The starting design is an 85-residue minibinder that lays its second and third helices across the strands and neighbouring loops of its target, a nuclear transport factor 2 family protein from Alphaproteobacteria.

Target: MNNEQASVDMIKSIPPLIPDRLDEARDYFADDFRWHYVNEHLPELNKTYEGVEGLKQFFIDLANKTGGSFNVRIKDAQALGNEFVIAHALPNMTLDGQSFETDAAVIWRIVGGKISEAWDIPGVNSAIRMDEGPAISSLPK

Starting design: MTKEEYKKLFDEKYEEYKEYISKLENISKKDVKRFSASLVRLKFFFAKLYIKSGELTPESVLKIDILSSKIEELFIKRIEELNNR

From helix 2, V40 and F44 rest on the sheet around target H88 and A105, while K33 pairs with target E101 and D103. Helix 3 runs past target W119, V38 and V124. Every structure and binding effect here is computed, not measured. Each candidate makes a substitution in the template, the best design so far.

Helix 3's D65 lies against target V38 and I121, near the acidic E40. Would the D65A candidate bind less well than the starting design?

Prediction: No, it would bind better, and D65A joins the template. Alanine only grazes V38 and I121. Elsewhere, binder E72 gains a hydrogen bond to the backbone of target N125, while binder K29 loses some loop contacts. A short, charged aspartate probably suits this partly greasy spot poorly.

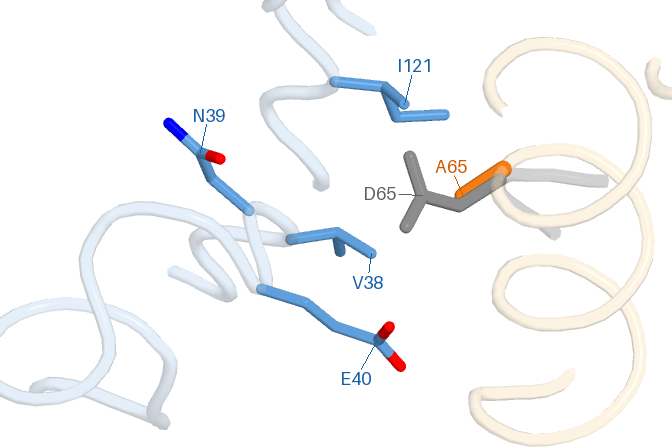
D65A, with the old side chain gray, the new one orange, and target V38, E40 and I121 blue. In every panel, a dashed line is a polar contact in that particular model; the text follows the consensus of the predictions, so the two can differ.

Nearby, binder L62 just brushes target E40. L62P: keep or toss, binding-wise?

Prediction: Either. Binding is about the same, so the template keeps leucine. Proline settles against target V38, and may be tolerated because it sits early in the helix.

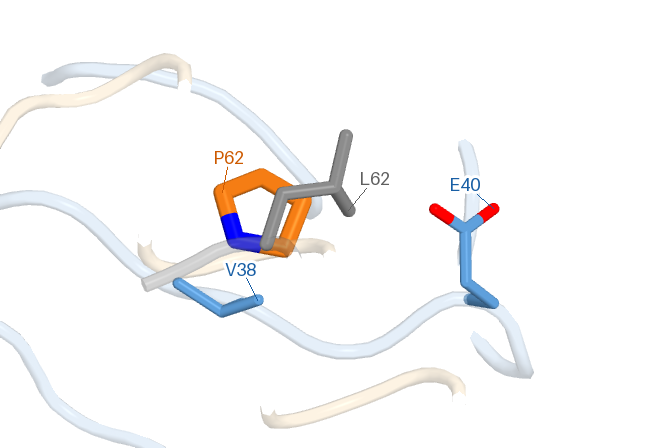
L62P beside target V38 and E40.

Helix 3's E72 hydrogen-bonds to the backbone of target loop residues V124 and N125. Is binding diminished in the E72H candidate?

Prediction: Yes, diminished. Histidine touches both residues but makes neither bond. The loop's backbone likely prefers a carboxylate, which can accept several hydrogen bonds at once.

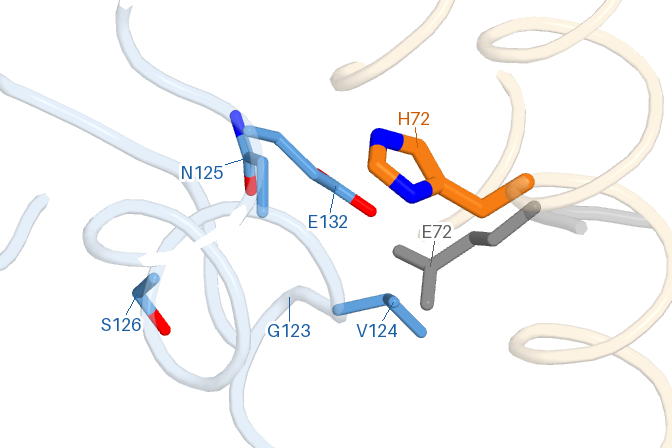
E72H at the target loop from G123 to S126.

Binder S69, one turn earlier, sits just within reach of target H41 and N125. What does S69Y do to the interaction?

Prediction: Nothing notable; the interaction holds, and serine stays. Tyrosine spreads over target E40, H41 and V124, but covering these loops apparently adds little.

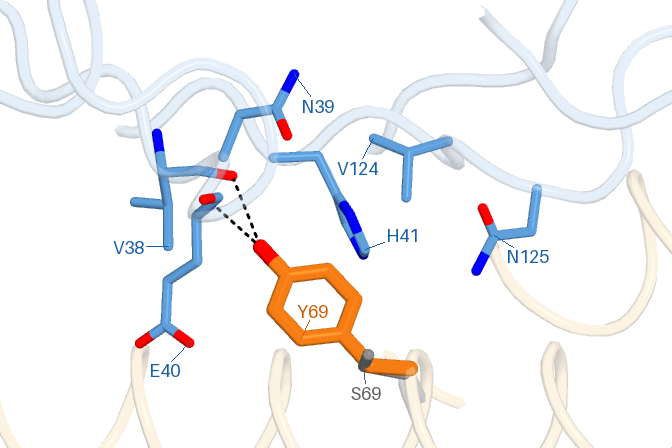
S69Y among target E40, H41 and V124.

E72K reverses the charge of the binder glutamate that holds the backbone of target V124 and N125. Does this candidate show enhanced affinity over the template?

Prediction: No, greatly diminished. Lysine hydrogen-bonds to target N39 instead, the binder shifts, and its K33 loses the salt bridge to target E101. As with histidine, the likely cause is the missing carboxylate, since a charged amine cannot accept the loop's hydrogen bonds.

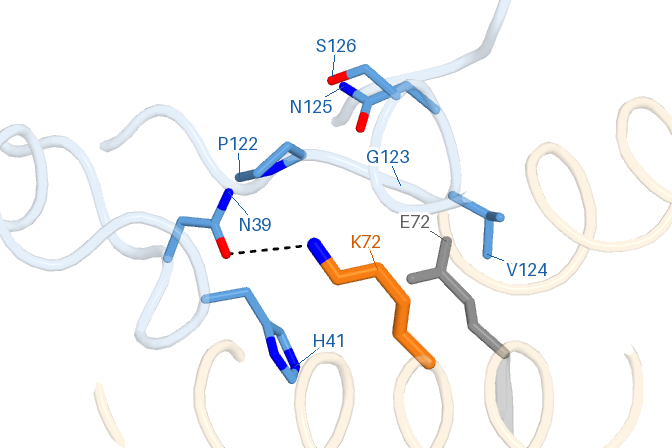
E72K with target N39, V124 and N125.

Helix 3's V61 nestles against target W119 and I121. Does V61I improve complementarity at the interface?

Prediction: No, binding worsens. Isoleucine keeps the same partners, but binder E72 and I76 lose their packing against target N125. The extra methyl group may nudge the helix, with the cost paid farther along.

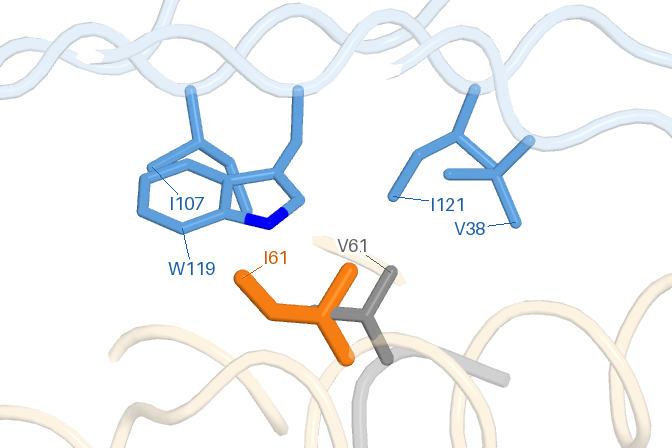
V61I next to target W119 and I121.

Helix 2's F44 covers I86, A87, H88 and A105 on the target's sheet. Would the F44A candidate bind less well than the template?

Prediction: No, about as well, and phenylalanine stays. Alanine retains only a faint contact with I86, but binder K48 and I51 now reach target I86 and L80, respectively, which may compensate for the missing ring.

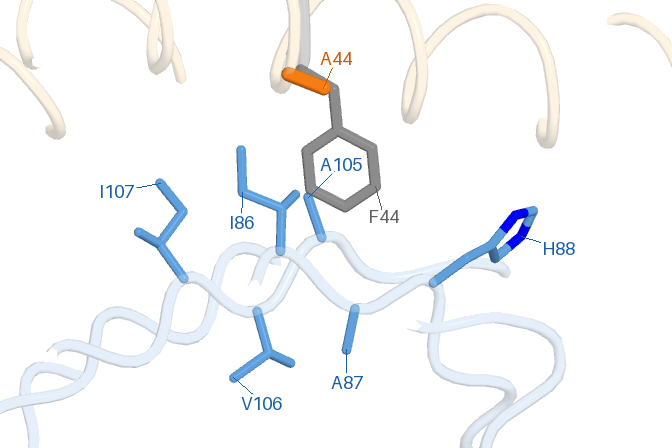
F44A over target I86, H88 and A105.

Farther along helix 2, I51 leans on target F84. I51M: keep or toss?

Prediction: Toss; binding worsens. Methionine reaches target L80 as well as F84, but binder A47 parts from target I107, and binder L56 from target W119. The longer chain seems to gain its contact at the expense of its neighbours.

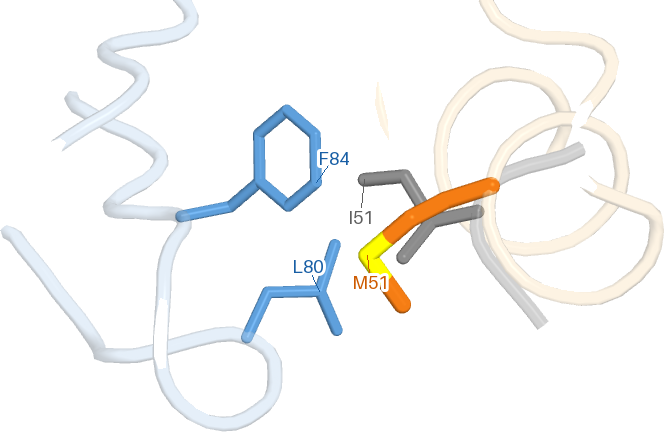
I51M beside target L80 and F84.

F44M puts a flexible chain in place of the binder ring that spans target I86, A87, H88 and A105. Is binding diminished in this candidate?

Prediction: Yes, diminished. Methionine loses A105 and keeps the others. Alanine gives up more without a predicted penalty, so the contacts do not explain this result.

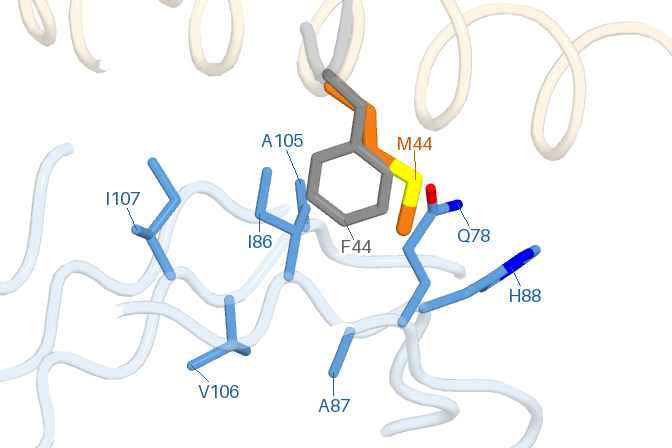
F44M over target I86, A87, H88 and A105.

Near the start of helix 3, P58 skims target W119. What does P58T do to the interaction?

Prediction: It tightens the interaction, and P58T joins D65A in the template. Threonine hydrogen-bonds to W119, which proline's side chain cannot do. That bond is the likely source of the gain, as no other contacts change.

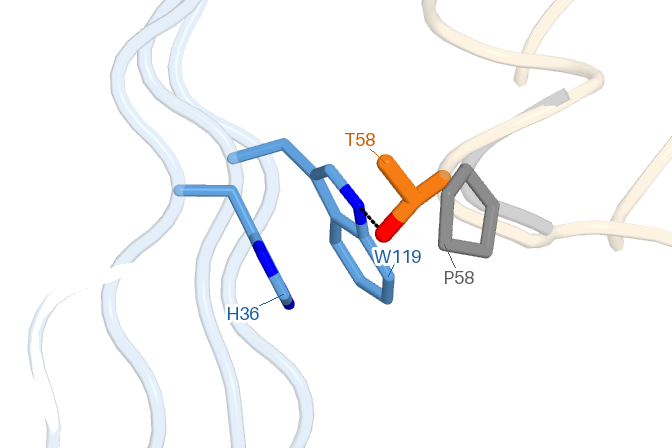
P58T with target H36 and W119.

Helix 2's A37 has only glancing contact with target K75, H88 and D103. Does the A37V candidate show enhanced affinity over the new template?

Prediction: No, comparable, so alanine stays. Valine rests against H88, but a little more hydrocarbon probably earns little in such polar surroundings.

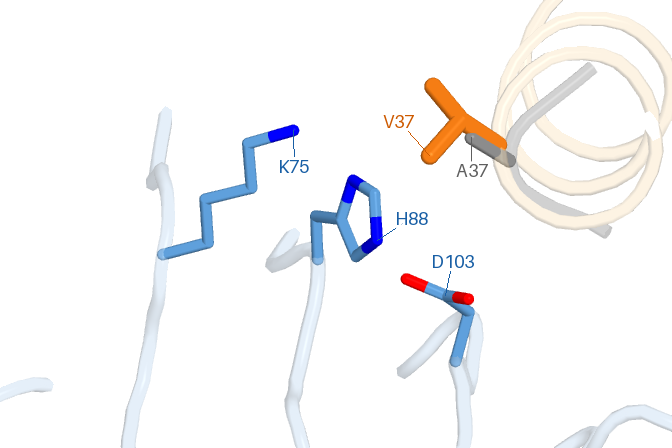
A37V near target K75, H88 and D103.

Helix 3's E73 lightly touches target N125. Does E73D improve complementarity?

Prediction: No, binding is essentially unchanged, and glutamate stays. Aspartate forms a hydrogen bond to N125 and a salt bridge to target R129. The cost of pulling these groups away from water may cancel the benefit.

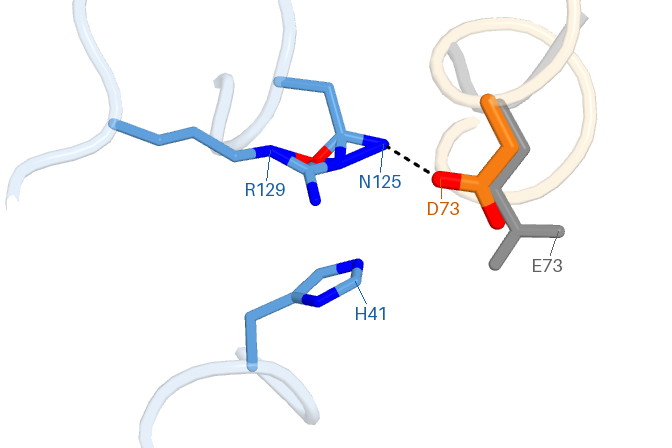
E73D with target N125 and R129.

A turn farther on, binder I76 sits against target N125 and I136. Would the I76A candidate bind less well than the template?

Prediction: No, about as well, though the template keeps isoleucine. Alanine makes no lasting contact with the target, suggesting that this packing is dispensable.

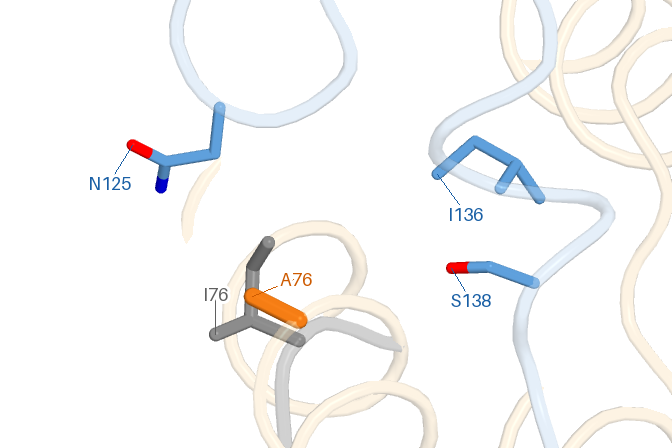
I76A near target N125 and I136.

Helix 2's K29 hydrogen-bonds to the backbone of target D131 and touches target A135. K29F: keep or toss?

Prediction: Either. Binding is unaffected, and lysine stays. Phenylalanine lies against target M130 and G133 instead, so this loop may accommodate quite different partners without favoring one.

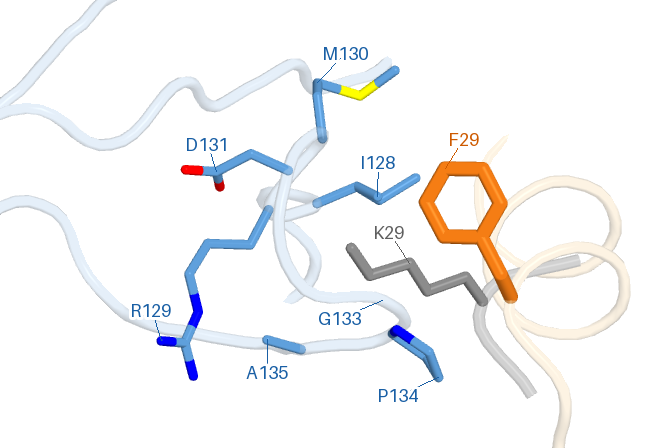
K29F along target M130, D131, G133 and A135.

Late in helix 3, I79 scarcely reaches target I136. Is binding diminished in the I79M candidate?

Prediction: No, it is undiminished, but no better, so isoleucine stays. Methionine makes fuller contact with I136, and binder S36 gains a hydrogen bond to target S126. Packing at this edge appears to matter little.

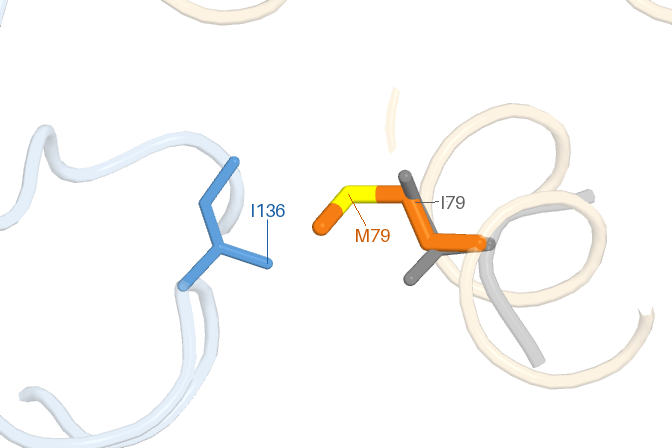
I79M beside target I136.

The template's A65 grazes target V38 and I121. What does A65E, which returns an acid to this position, do to the interaction?

Prediction: Nothing notable; the interaction holds, and alanine stays. Glutamate lies along target V38, E40 and I121 and hydrogen-bonds to the E40 backbone, despite the like charge nearby. Charge alone therefore seems not to explain aspartate's poorer showing; glutamate's longer reach and new bond may offset the repulsion.

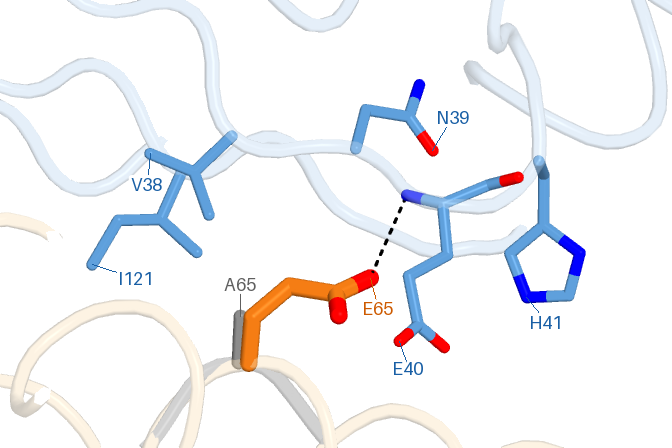
A65E among target V38, E40 and I121.

Helix 2's V32 rests on target I128. Does V32M improve complementarity?

Prediction: No, binding is about unchanged, and valine stays. Methionine keeps I128 and adds target A135, perhaps too small a gain to repay fixing a flexible chain in place.

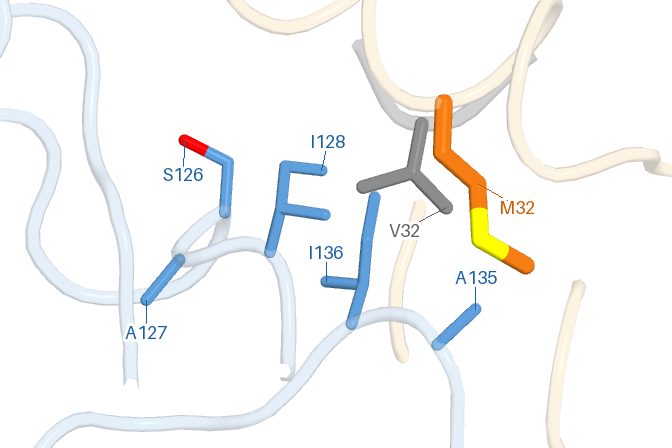
V32M with target I128 and A135.

Helix 3's F75 has no persistent contact with the target. Does the F75I candidate show enhanced affinity over the template?

Prediction: No, sharply diminished. Isoleucine makes no stable target contact either, yet the binder moves. Its K33 loses the salt bridge to target E101, its S36 the hydrogen bond to target D103, and its V40 the contact with target A105. Binder K48 picks up target Q78 and I86. The ring may brace the binder's own helices, a job that a smaller, branched side chain could do poorly.

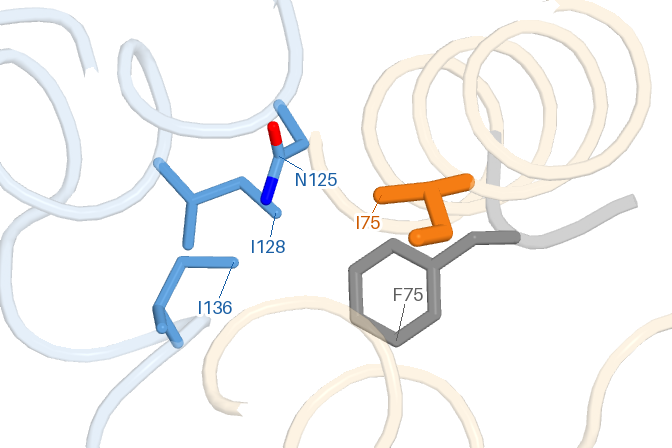
F75I with target N125, I128 and I136.

The best design overall carries D65A and P58T, and is predicted to bind better than the start, with a confidently modelled interface.

Final design: MTKEEYKKLFDEKYEEYKEYISKLENISKKDVKRFSASLVRLKFFFAKLYIKSGELTTESVLKIAILSSKIEELFIKRIEELNNR

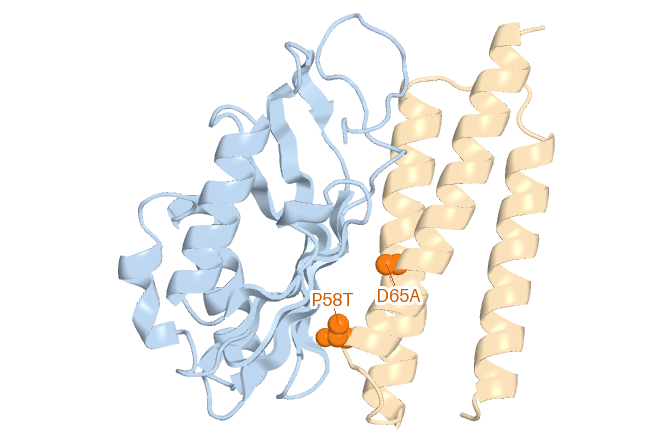
The final complex, with the target pale blue, the binder pale orange, and the substituted side chains T58 and A65 as orange spheres.

The predictions favor a binder with glutamate at 72 to hydrogen-bond to the target's V124–S126 backbone, threonine at 58 to bond to target W119, and phenylalanine at 75, probably as internal support. At binder position 65, alanine or glutamate fares better than aspartate. Helix 2's K33, S36, V40 and K43 hold the target's sheet in the model, as does loop residue L56, though none is tested by substitution.

Modelled binding suffers with histidine at 72 and especially with lysine at 72 or isoleucine at 75. It also falls when the binder's V61 becomes isoleucine, or its I51 or F44 becomes methionine, although alanine is tolerated at 44. New contacts with the target's loops from binder positions 29, 32, 69, 73 and 79 bring no clear predicted gain. What the predictions reward here is well-placed hydrogen bonding around hydrophobic packing that leaves the helices undisturbed.